The target was a bacterial DUF4347 domain-containing protein.

Target sequence: MILIVCTDDDSLVTIANRSIIKNPLTFGLHYQVFQELLPPLAKYENLFIIAHGAFLGDNGMPVIGDQEEDFYLNGSTLYQSIAAIIPGDYQGNVYIDACESADNTEEMLSFAETFYVYFRDKHKDSHVFGVNGCSSGLIPLPDDPKWIPVTLV

Starting binder sequence: RNKMRIFTYIMVQGLYHPVLTKADIRKMLPDASDAQFDAIYDIGERVFKEELARGTSLGDILDIIMDEVEAAVGEDRVDEIFNAADFDALFNV

Co-folded model of the target and the binder:
């Protein structure tokens, strides 16, 4: 399943469609958060979240969302927006393909790390991944070395 | 407007996927009075059911809910309520 965190950007829909055409069994279908009701995730179904930019947002914390709209999510609000579709026994992995979603400092968690803080208490057998810098053109496959695992304890 | 949109989406998801109770959703709006929250929730439930049956897009449904909530509660009061929204309240339930 691909989730698009965007209100009005056709470029992310194009990336999702391209990724599905090339690897339909890996990605399945795509849905736009806030524009569609989301179907439930299957227990082993991987979740791919695509959005523009993980930049400093509200209170200096990393966010994803539309650059041109006053619409963005942090790790908490992303989790709360999708928690209803994640089954309690979920064992799939979450892949966050947004610019700098795995970028961190000694003093500041990455976007993927902030999401994982809320995710891990409910889904201990599942892993979360982000990317350093900006991704290009296609969603990386699960075995792509671009995926940076979240390793918070 | 951003926090109000996020709240409205979480409320609608809770109506569609009955994972969140009304009491759970109430915790996200600590600054709302019980009467103000009941107005917000009742508008959300009614508009979602009516517009979903008409085939209205979810984006438009959220906009209708937000506009009716502002009209019923008042724009300035809505700003206060949603600026104080606590989305982390759901994390600990």
């Amino acid at each position: 399943m691909i989730l698009i965190v965007c209100t009005d950007d056709d470029s992310l829909v194009t990336i999702a469609n391209r990724s599905i055409i090339k690897n339909p069994l890996t990605f399945g279908l795509h849905y736009q958060v806030f524009q569609e009701l989301l179907p439930p995730l299957a227990k082993y179904e991987n979740l791919f979240i695509i959005a523009h930019g993980a930049f400093l947002g509200d209170n200096g914390m990393p966010v994803i969302g539309d650059q041109e709209e006053d619409f963005y999510l942090n790790g908490s609000t992303l989790y709360q927006s999708i928690a209803a579709i994640i089954p309690g026994d979920y064992q799939g992995n979450v892949y966050i393909d947004a610019c700098e979603s795995a970028d961190n400092t000694e003093e500041m968690l990455s976007f993927a790390e902030t999401f994982y803080v809320y995710f891990r208490d409910k889904h201990k057998d599942s892993h979360v991944f982000g990317v350093n810098g900006c991704s290009s053109g296609l969603i990386p496959l699960p075995d792509d070395p671009k995926w940076i695992p979240v390793t918070l304890v | 407007r951003n926090k109000m949109r996020i709240f409205t989406y979480i409320m609608v998801q809770g109506l569609y996927h009955p994972v969140l109770t009304k009491a759970d959703i109430r915790k996200m709006l600590p600054d709302a009075s019980d009467a103000q929250f009941d107005a917000i929730y009742d508008i959300g439930e009614r508009v979602f059911k009516e517009e979903l049956a008409r085939g209205t897009s979810l984006g438009d449904i959220l906009d209708i809910i937000m506009d009716e909530v502002e009209a019923a509660v008042g724009e300035d009061r809505v700003d206060e309520i949603f600026n104080a929204a606590d989305f982390d309240a759901l994390f600990n339930v």

Every structure here was predicted, and every binding outcome was inferred from those models rather than measured.

## Variant 1

We began with D88R/F91G in binder helix 6. Asp88 had hydrogen-bonded to target Ser76 and Tyr118, and both original residues lay against that tyrosine. What the pair did, basically, was leave predicted binding as it was, so the start remained the incumbent, our best so far. Arg88 still leaned on target Tyr118, but the hydrogen bonds and the phenyl contact were gone, apparently at little net cost.

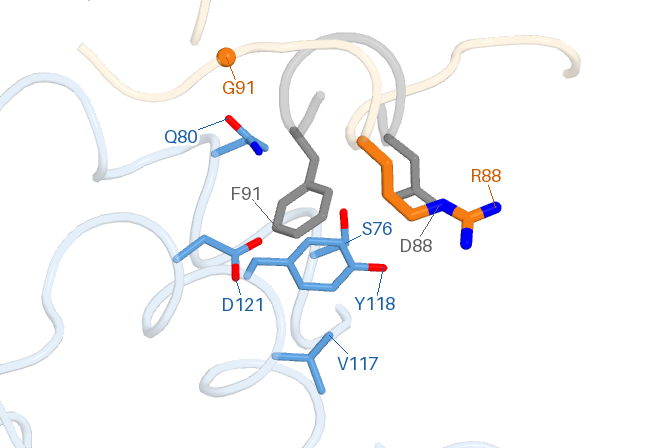
D88R/F91G near target Ser76 and Tyr118, with old side chains gray, new ones orange and target residues blue. In every panel, a dashed line is a polar contact in that particular model; the description keeps to bonds found in a majority of the models.

## Variant 2

V19T changed a binder loop residue that grazed target Ala84. Here we had a binder predicted to outperform the incumbent, and it took over. Thr19 made the same faint contact, so the contacts did not explain the gain, though a hydroxyl may suit a partly exposed loop.

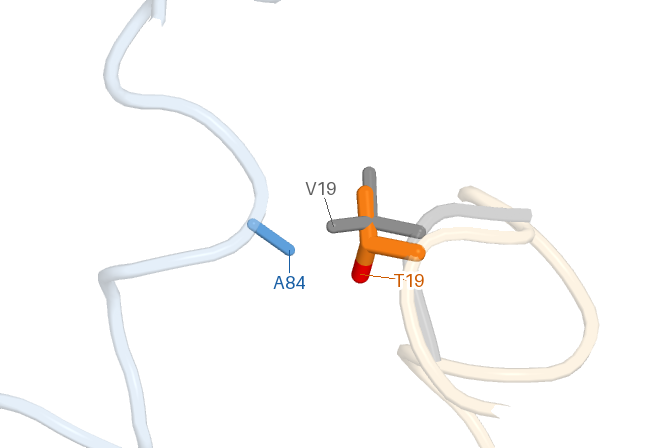
V19T beside target Ala84.

## Variant 3

Next came R5S/I10L/F48I/S57N. Binder Arg5, Ile10 and Phe48 had rested on target Phe71, Gln80 and Leu37, respectively, while Ser57 had no steady partner. Relative to the incumbent, the set seemed to strongly disfavor complex formation in the model. No reliable pose emerged, perhaps because several supports were reshaped at once.

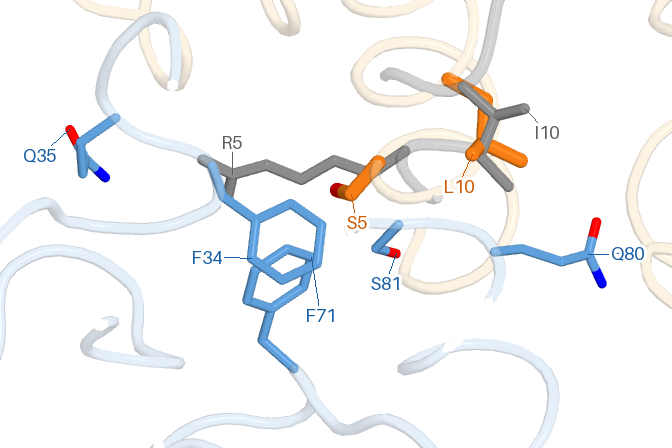
R5S/I10L near target Phe71 and Gln80.

## Variant 4

H17I/F48M altered binder helices 1 and 3. His17 had hydrogen-bonded to the target's Leu38 backbone and touched its Ala84, while Phe48 covered target Leu37. The basic effect was to reduce predicted binding.

Ile17 met target Pro40 and Ile85, and Met48 hardly reached target Leu37. Binder Gln13 picked up a bond to the target's Leu38 backbone, apparently too little to replace what the two rings had supplied.

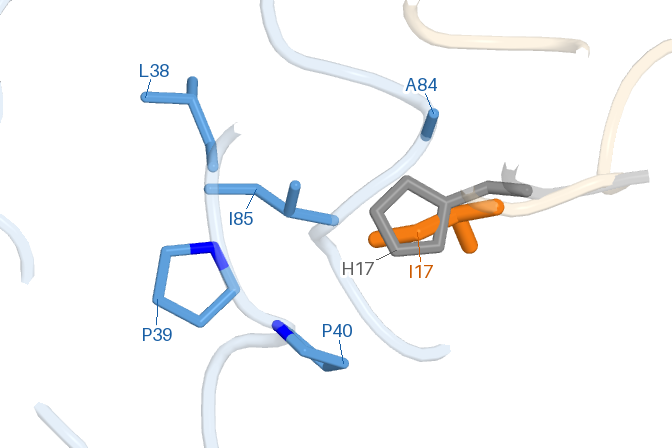
H17I among target Leu38, Pro40 and Ile85.

## Variant 5

N2V/Y9W/H17W/F48V revisited those positions and added two in helix 1. Binder Asn2 had engaged the target's Phe71 and Tyr72 backbone, and binder Tyr9 sat against target Val33, Phe34 and Ser81. This binder was predicted to fall far short of the incumbent and could not be placed with confidence. Two bulky tryptophans may have crowded the helix face, though no mutation was isolated.

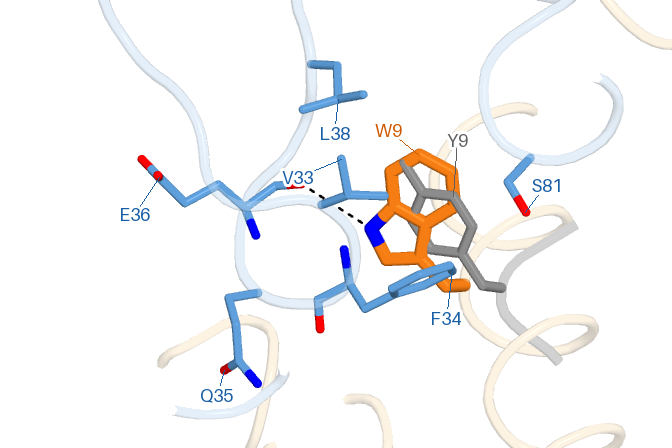
Y9W near target Val33, Phe34 and Ser81.

## Variant 6

F48Y added a hydroxyl to the binder ring lying on target Leu37. Relative to the incumbent, it seemed to disfavor the modelled complex. Tyr48 kept that contact, but binder Asn2 no longer rested on target Phe71. A hydroxyl is costly to bury without a partner, which may explain a poor fit beside leucine.

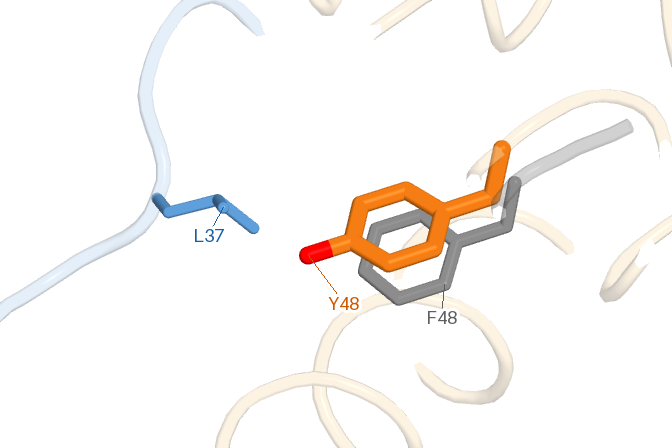
F48Y against target Leu37.

## Variant 7

L62W/F91R replaced a helix 4 leucine that brushed target Phe34 and the helix 6 ring that lay on target Tyr118. What this did, basically, was boost predicted binding, and both mutations were carried forward.

Trp62 still only brushed its neighbor. Arg91 stayed on target Tyr118 while adding a hydrogen bond to the target's Val117 backbone and a salt bridge to its Asp121. Binder Tyr9 and Gln13 also gained bonds to the target backbone at Glu36 and Leu38, although binder Leu58 left target Leu37. Arginine, with a stem for packing and a charged tip, looked the likelier contributor, but it was not tested alone.

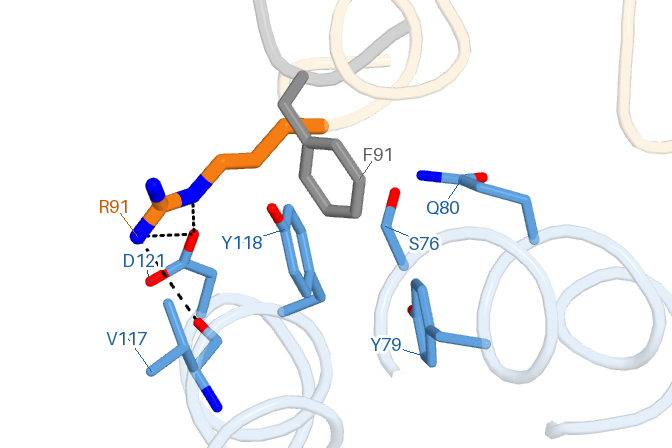
F91R near target Val117, Tyr118 and Asp121.

## Variant 8

F48D/L58F/D88A/R91H involved two patches. Binder Phe48 and Leu58 had covered target Gln35 through Leu37, while binder Asp88 and Arg91 made the polar bonds around target Tyr118. Here was a binder expected to underperform the incumbent badly, with no trustworthy pose. A charge beside leucine and the loss of helix 6 bonds were both plausible causes.

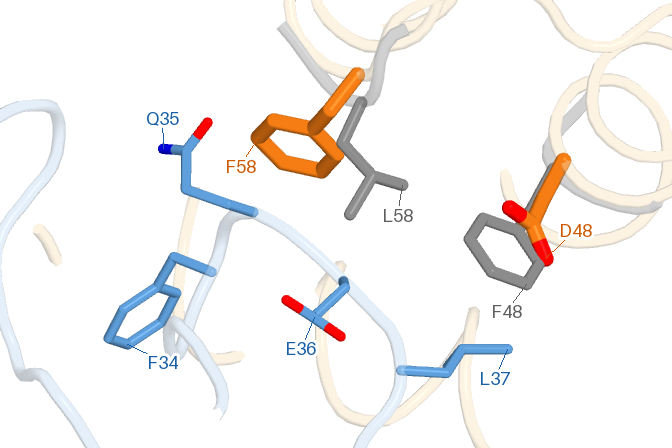
L58F/F48D near target Gln35, Glu36 and Leu37, with the variant laid onto the earlier design's pose.

## Variant 9

In K3R/S57K/L58A/W62L, binder Lys3 and Ser57 had lacked steady contacts. In helix 4, Leu58 had leaned on target Gln35 and Glu36, and Trp62 had skimmed target Phe34. Relative to the incumbent, the combination was predicted to favor complex formation, and it became the new incumbent.

Binder Ala58 and Gly59 now formed backbone-to-backbone hydrogen bonds with target Gln35. Ala58 also nestled against target Glu36 and Leu37, and Leu62 settled on target Phe34. Lys57 only grazed the target, and Arg3 stayed free. Smaller side chains probably let helix 4 approach more closely, though the four mutations were not separated.

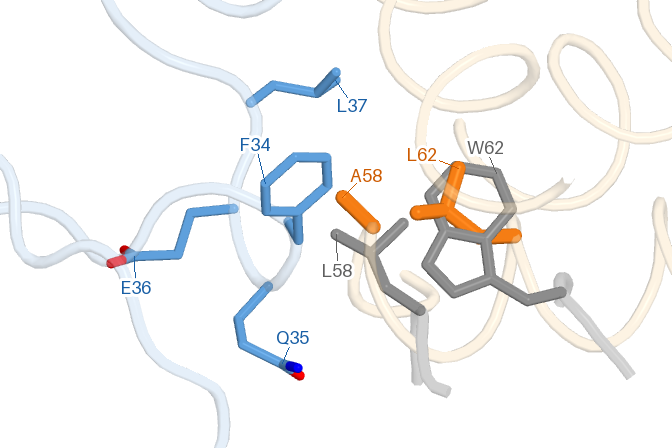
L58A/W62L along target Phe34 through Leu37.

## Variant 10

F48L/L52Y/F87I/L90Y came next. Binder Phe48 and, faintly, Leu52 had touched target Leu37, while binder Phe87 and Leu90 lay on target Thr77 and Gln80. What these mutations did was lower predicted binding.

Tyr52 moved onto target Leu37 as Leu48 receded, and Ile87 joined Tyr90 on target Gln80. Despite new hydrogen bonds elsewhere, binder Asp88 and Arg91 lost theirs to target Tyr118 and Val117, suggesting that helix 6 sat less well.

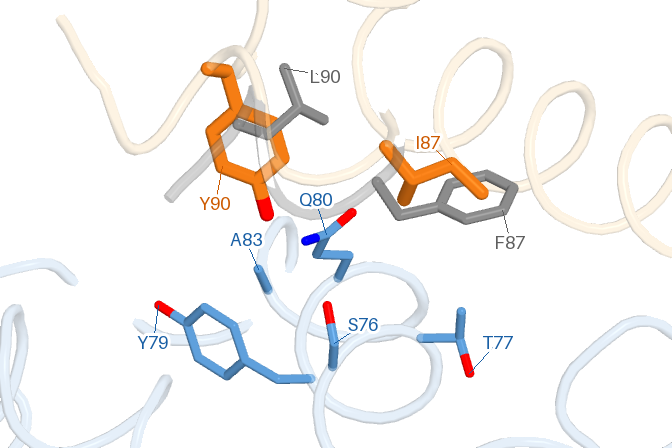
F87I/L90Y near target Thr77 and Gln80.

## Variant 11

Y9Q/Q13V changed two helix 1 residues that lay along the target's Val33 to Leu38 loop and bonded to its backbone at Glu36 and Leu38. This gave a binder computed to trail the incumbent by a wide margin, without a dependable pose. Glutamine lacks tyrosine's broad ring and valine's side chain cannot hydrogen-bond, so both packing and bonding may have suffered.

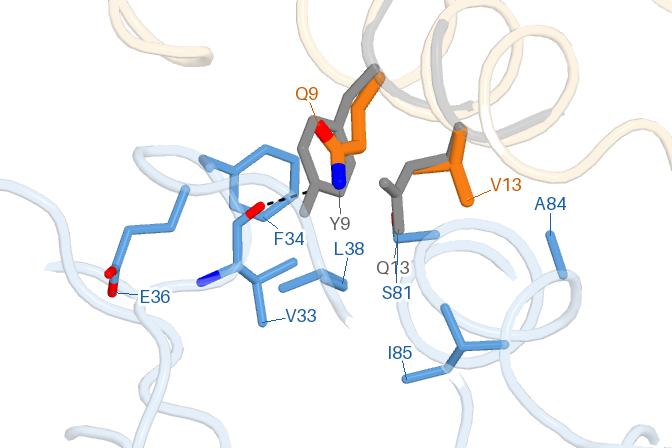
Y9Q/Q13V near target Phe34, Glu36 and Leu38.

## Variant 12

T19V/F48L changed the binder residues resting on target Ala84 and Leu37. Relative to the incumbent, it seemed to leave modelled complex formation unaffected, and it was not kept. Val19 held its contact, and binder Leu52 closed on target Leu37, perhaps compensating as Leu48 drew back. Threonine's earlier advantage was not evident in this setting.

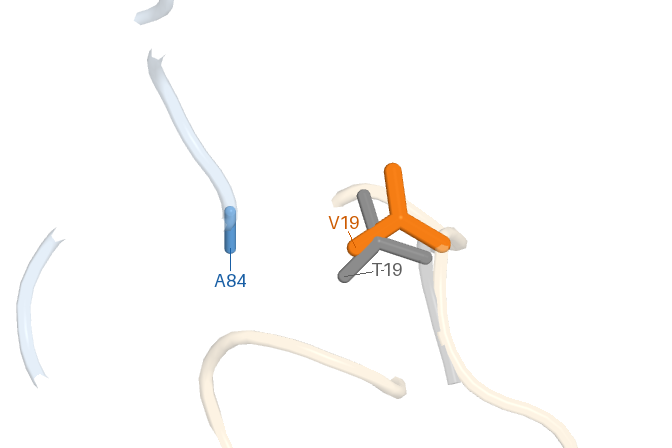
T19V beside target Ala84.

## Variant 13

In I10Y/L62W/D88S/R91L, binder Ile10 and Leu62 had touched target Gln80 and Phe34, and the other two had bonded around target Tyr118. Basically, the set cut predicted binding sharply.

The binder adopted a different pose, with Tyr10 bonding to target Ser81, Leu91 lying along target Tyr72 to Asn74, and Ser88 disengaged. Losing the helix 6 bonds while adding bulk elsewhere may have undermined the original arrangement.

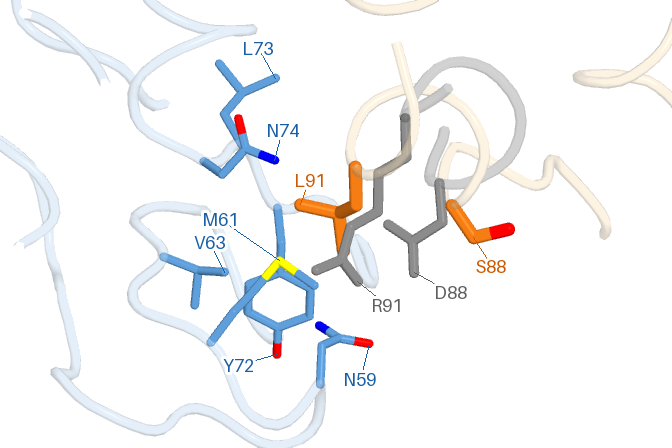
R91L/D88S near target Tyr72, Leu73 and Asn74, with the old binder laid onto the new pose.

## Variant 14

H17L/F87N replaced the binder histidine that bonded to the target's Leu38 backbone amid its Pro40, Ala84 and Ile85, along with the ring on target Thr77. Here the binder was predicted to do far worse than the incumbent.

Leu17 still touched target Pro40 and Ile85 but lost the bond, and binder Thr19 left target Ala84. Asn87 stayed on target Thr77. The missing bond and the smaller nonpolar surface at position 87 could both have mattered.

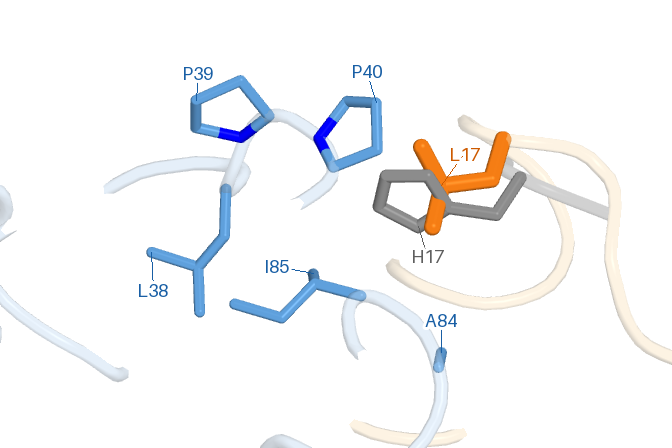
H17L among target Leu38, Pro40 and Ile85.

## Variant 15

Y9R/H17M changed that histidine again, plus the binder tyrosine that touched target Val33, Phe34 and Ser81 and bonded to the target's Glu36 backbone. Against the incumbent, the pair seemed to disfavor the predicted complex.

Arg9 found other hydrogen bonds, to target Val33 and Ser81, while Met17 lay on target Pro40 and Ile85. As with isoleucine and leucine, nonpolar packing at position 17 may have been a poor substitute for histidine's bond.

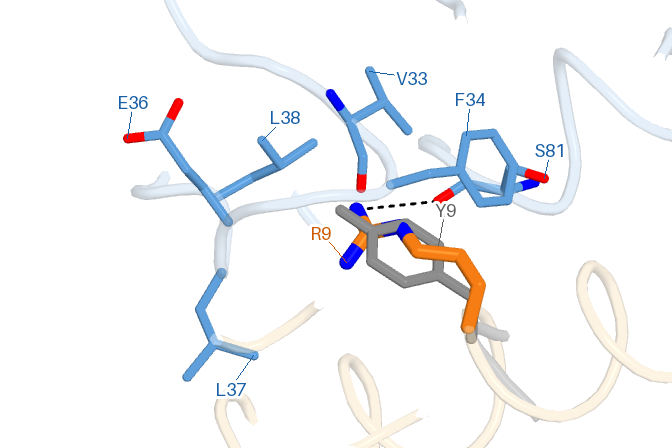
Y9R near target Val33, Phe34 and Ser81.

## Variant 16

I6F/I10M altered two helix 1 isoleucines. Ile6 had fitted among target Phe34, Phe71, Leu73 and Thr77, and Ile10 against target Gln80. What the pair did was greatly reduce predicted binding, leaving no convincing pose. The pocket around binder position 6 may have been too tight for a ring, although methionine could have shared the blame.

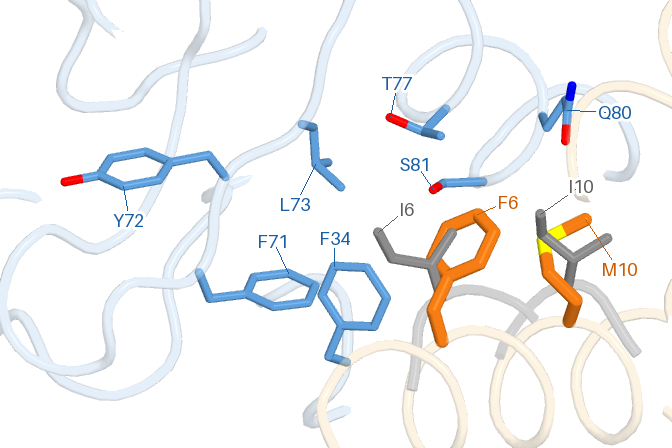
I6F/I10M among target Phe34, Phe71, Leu73, Thr77 and Gln80.

## Variant 17

T19V/R91L changed the binder threonine on target Ala84 and the arginine engaging target Val117, Tyr118 and Asp121. This binder was predicted to underperform the incumbent severely.

Val19 kept its contact and Leu91 lay on target Tyr79 and Tyr118, but the salt bridge and backbone bond vanished, as did binder Asp88's bond to target Tyr118. Since T19V had been tolerated alongside F48L, losing arginine was the likelier cause.

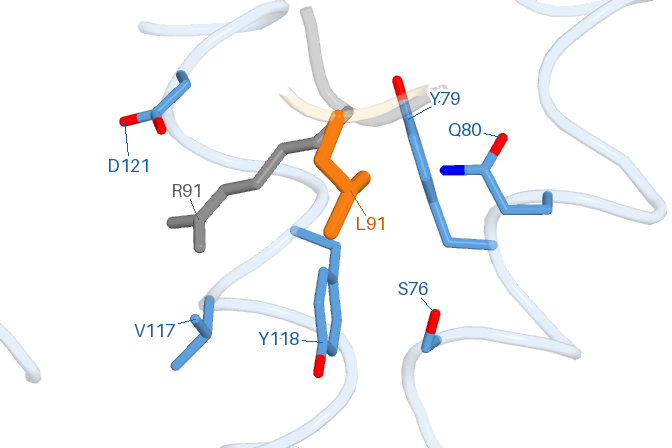
R91L near target Tyr79, Val117, Tyr118 and Asp121.

## What the predictions favored

The best design was variant 9, predicted to bind far better than the start. It carried K3R/V19T/S57K/L58A/F91R, with position 62 back at leucine.

Final binder sequence: RNRMRIFTYIMVQGLYHPTLTKADIRKMLPDASDAQFDAIYDIGERVFKEELARGTKAGDILDIIMDEVEAAVGEDRVDEIFNAADFDALRNV

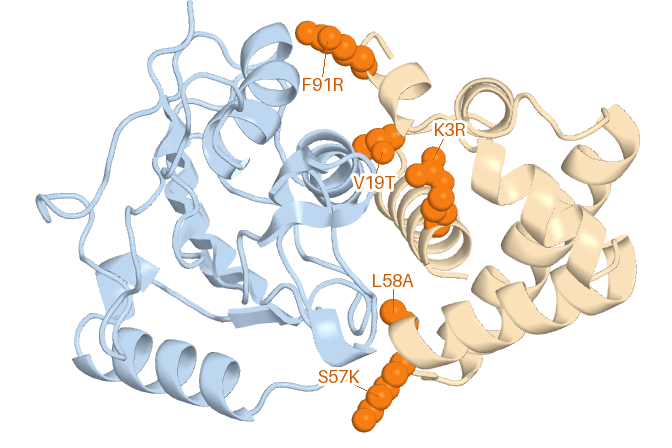
The final complex, with the target pale blue, the binder pale orange and side chains that differ from the start as orange spheres.

The predictions favored a binder whose helix 1 combined close packing with hydrogen bonds to the target's loop backbone. That meant compact isoleucines at 6 and 10, with Tyr9, Gln13 and His17 supplying the bonds. Target Leu37 was best served by a nonpolar partner at binder position 48, phenylalanine or possibly leucine. In helix 4, a small Ala58 together with Leu62 accompanied backbone pairing with target Gln35.

In helix 6, the models favored Phe87 and Leu90 for packing, with Asp88 and especially Arg91 bonding around target Tyr118 and Asp121. Mostly on the evidence of combined mutations, they argued against extra bulk on the helix 1 face, polar groups at position 48, and trading the bonding side chains at 13, 17 or 91 for purely nonpolar ones.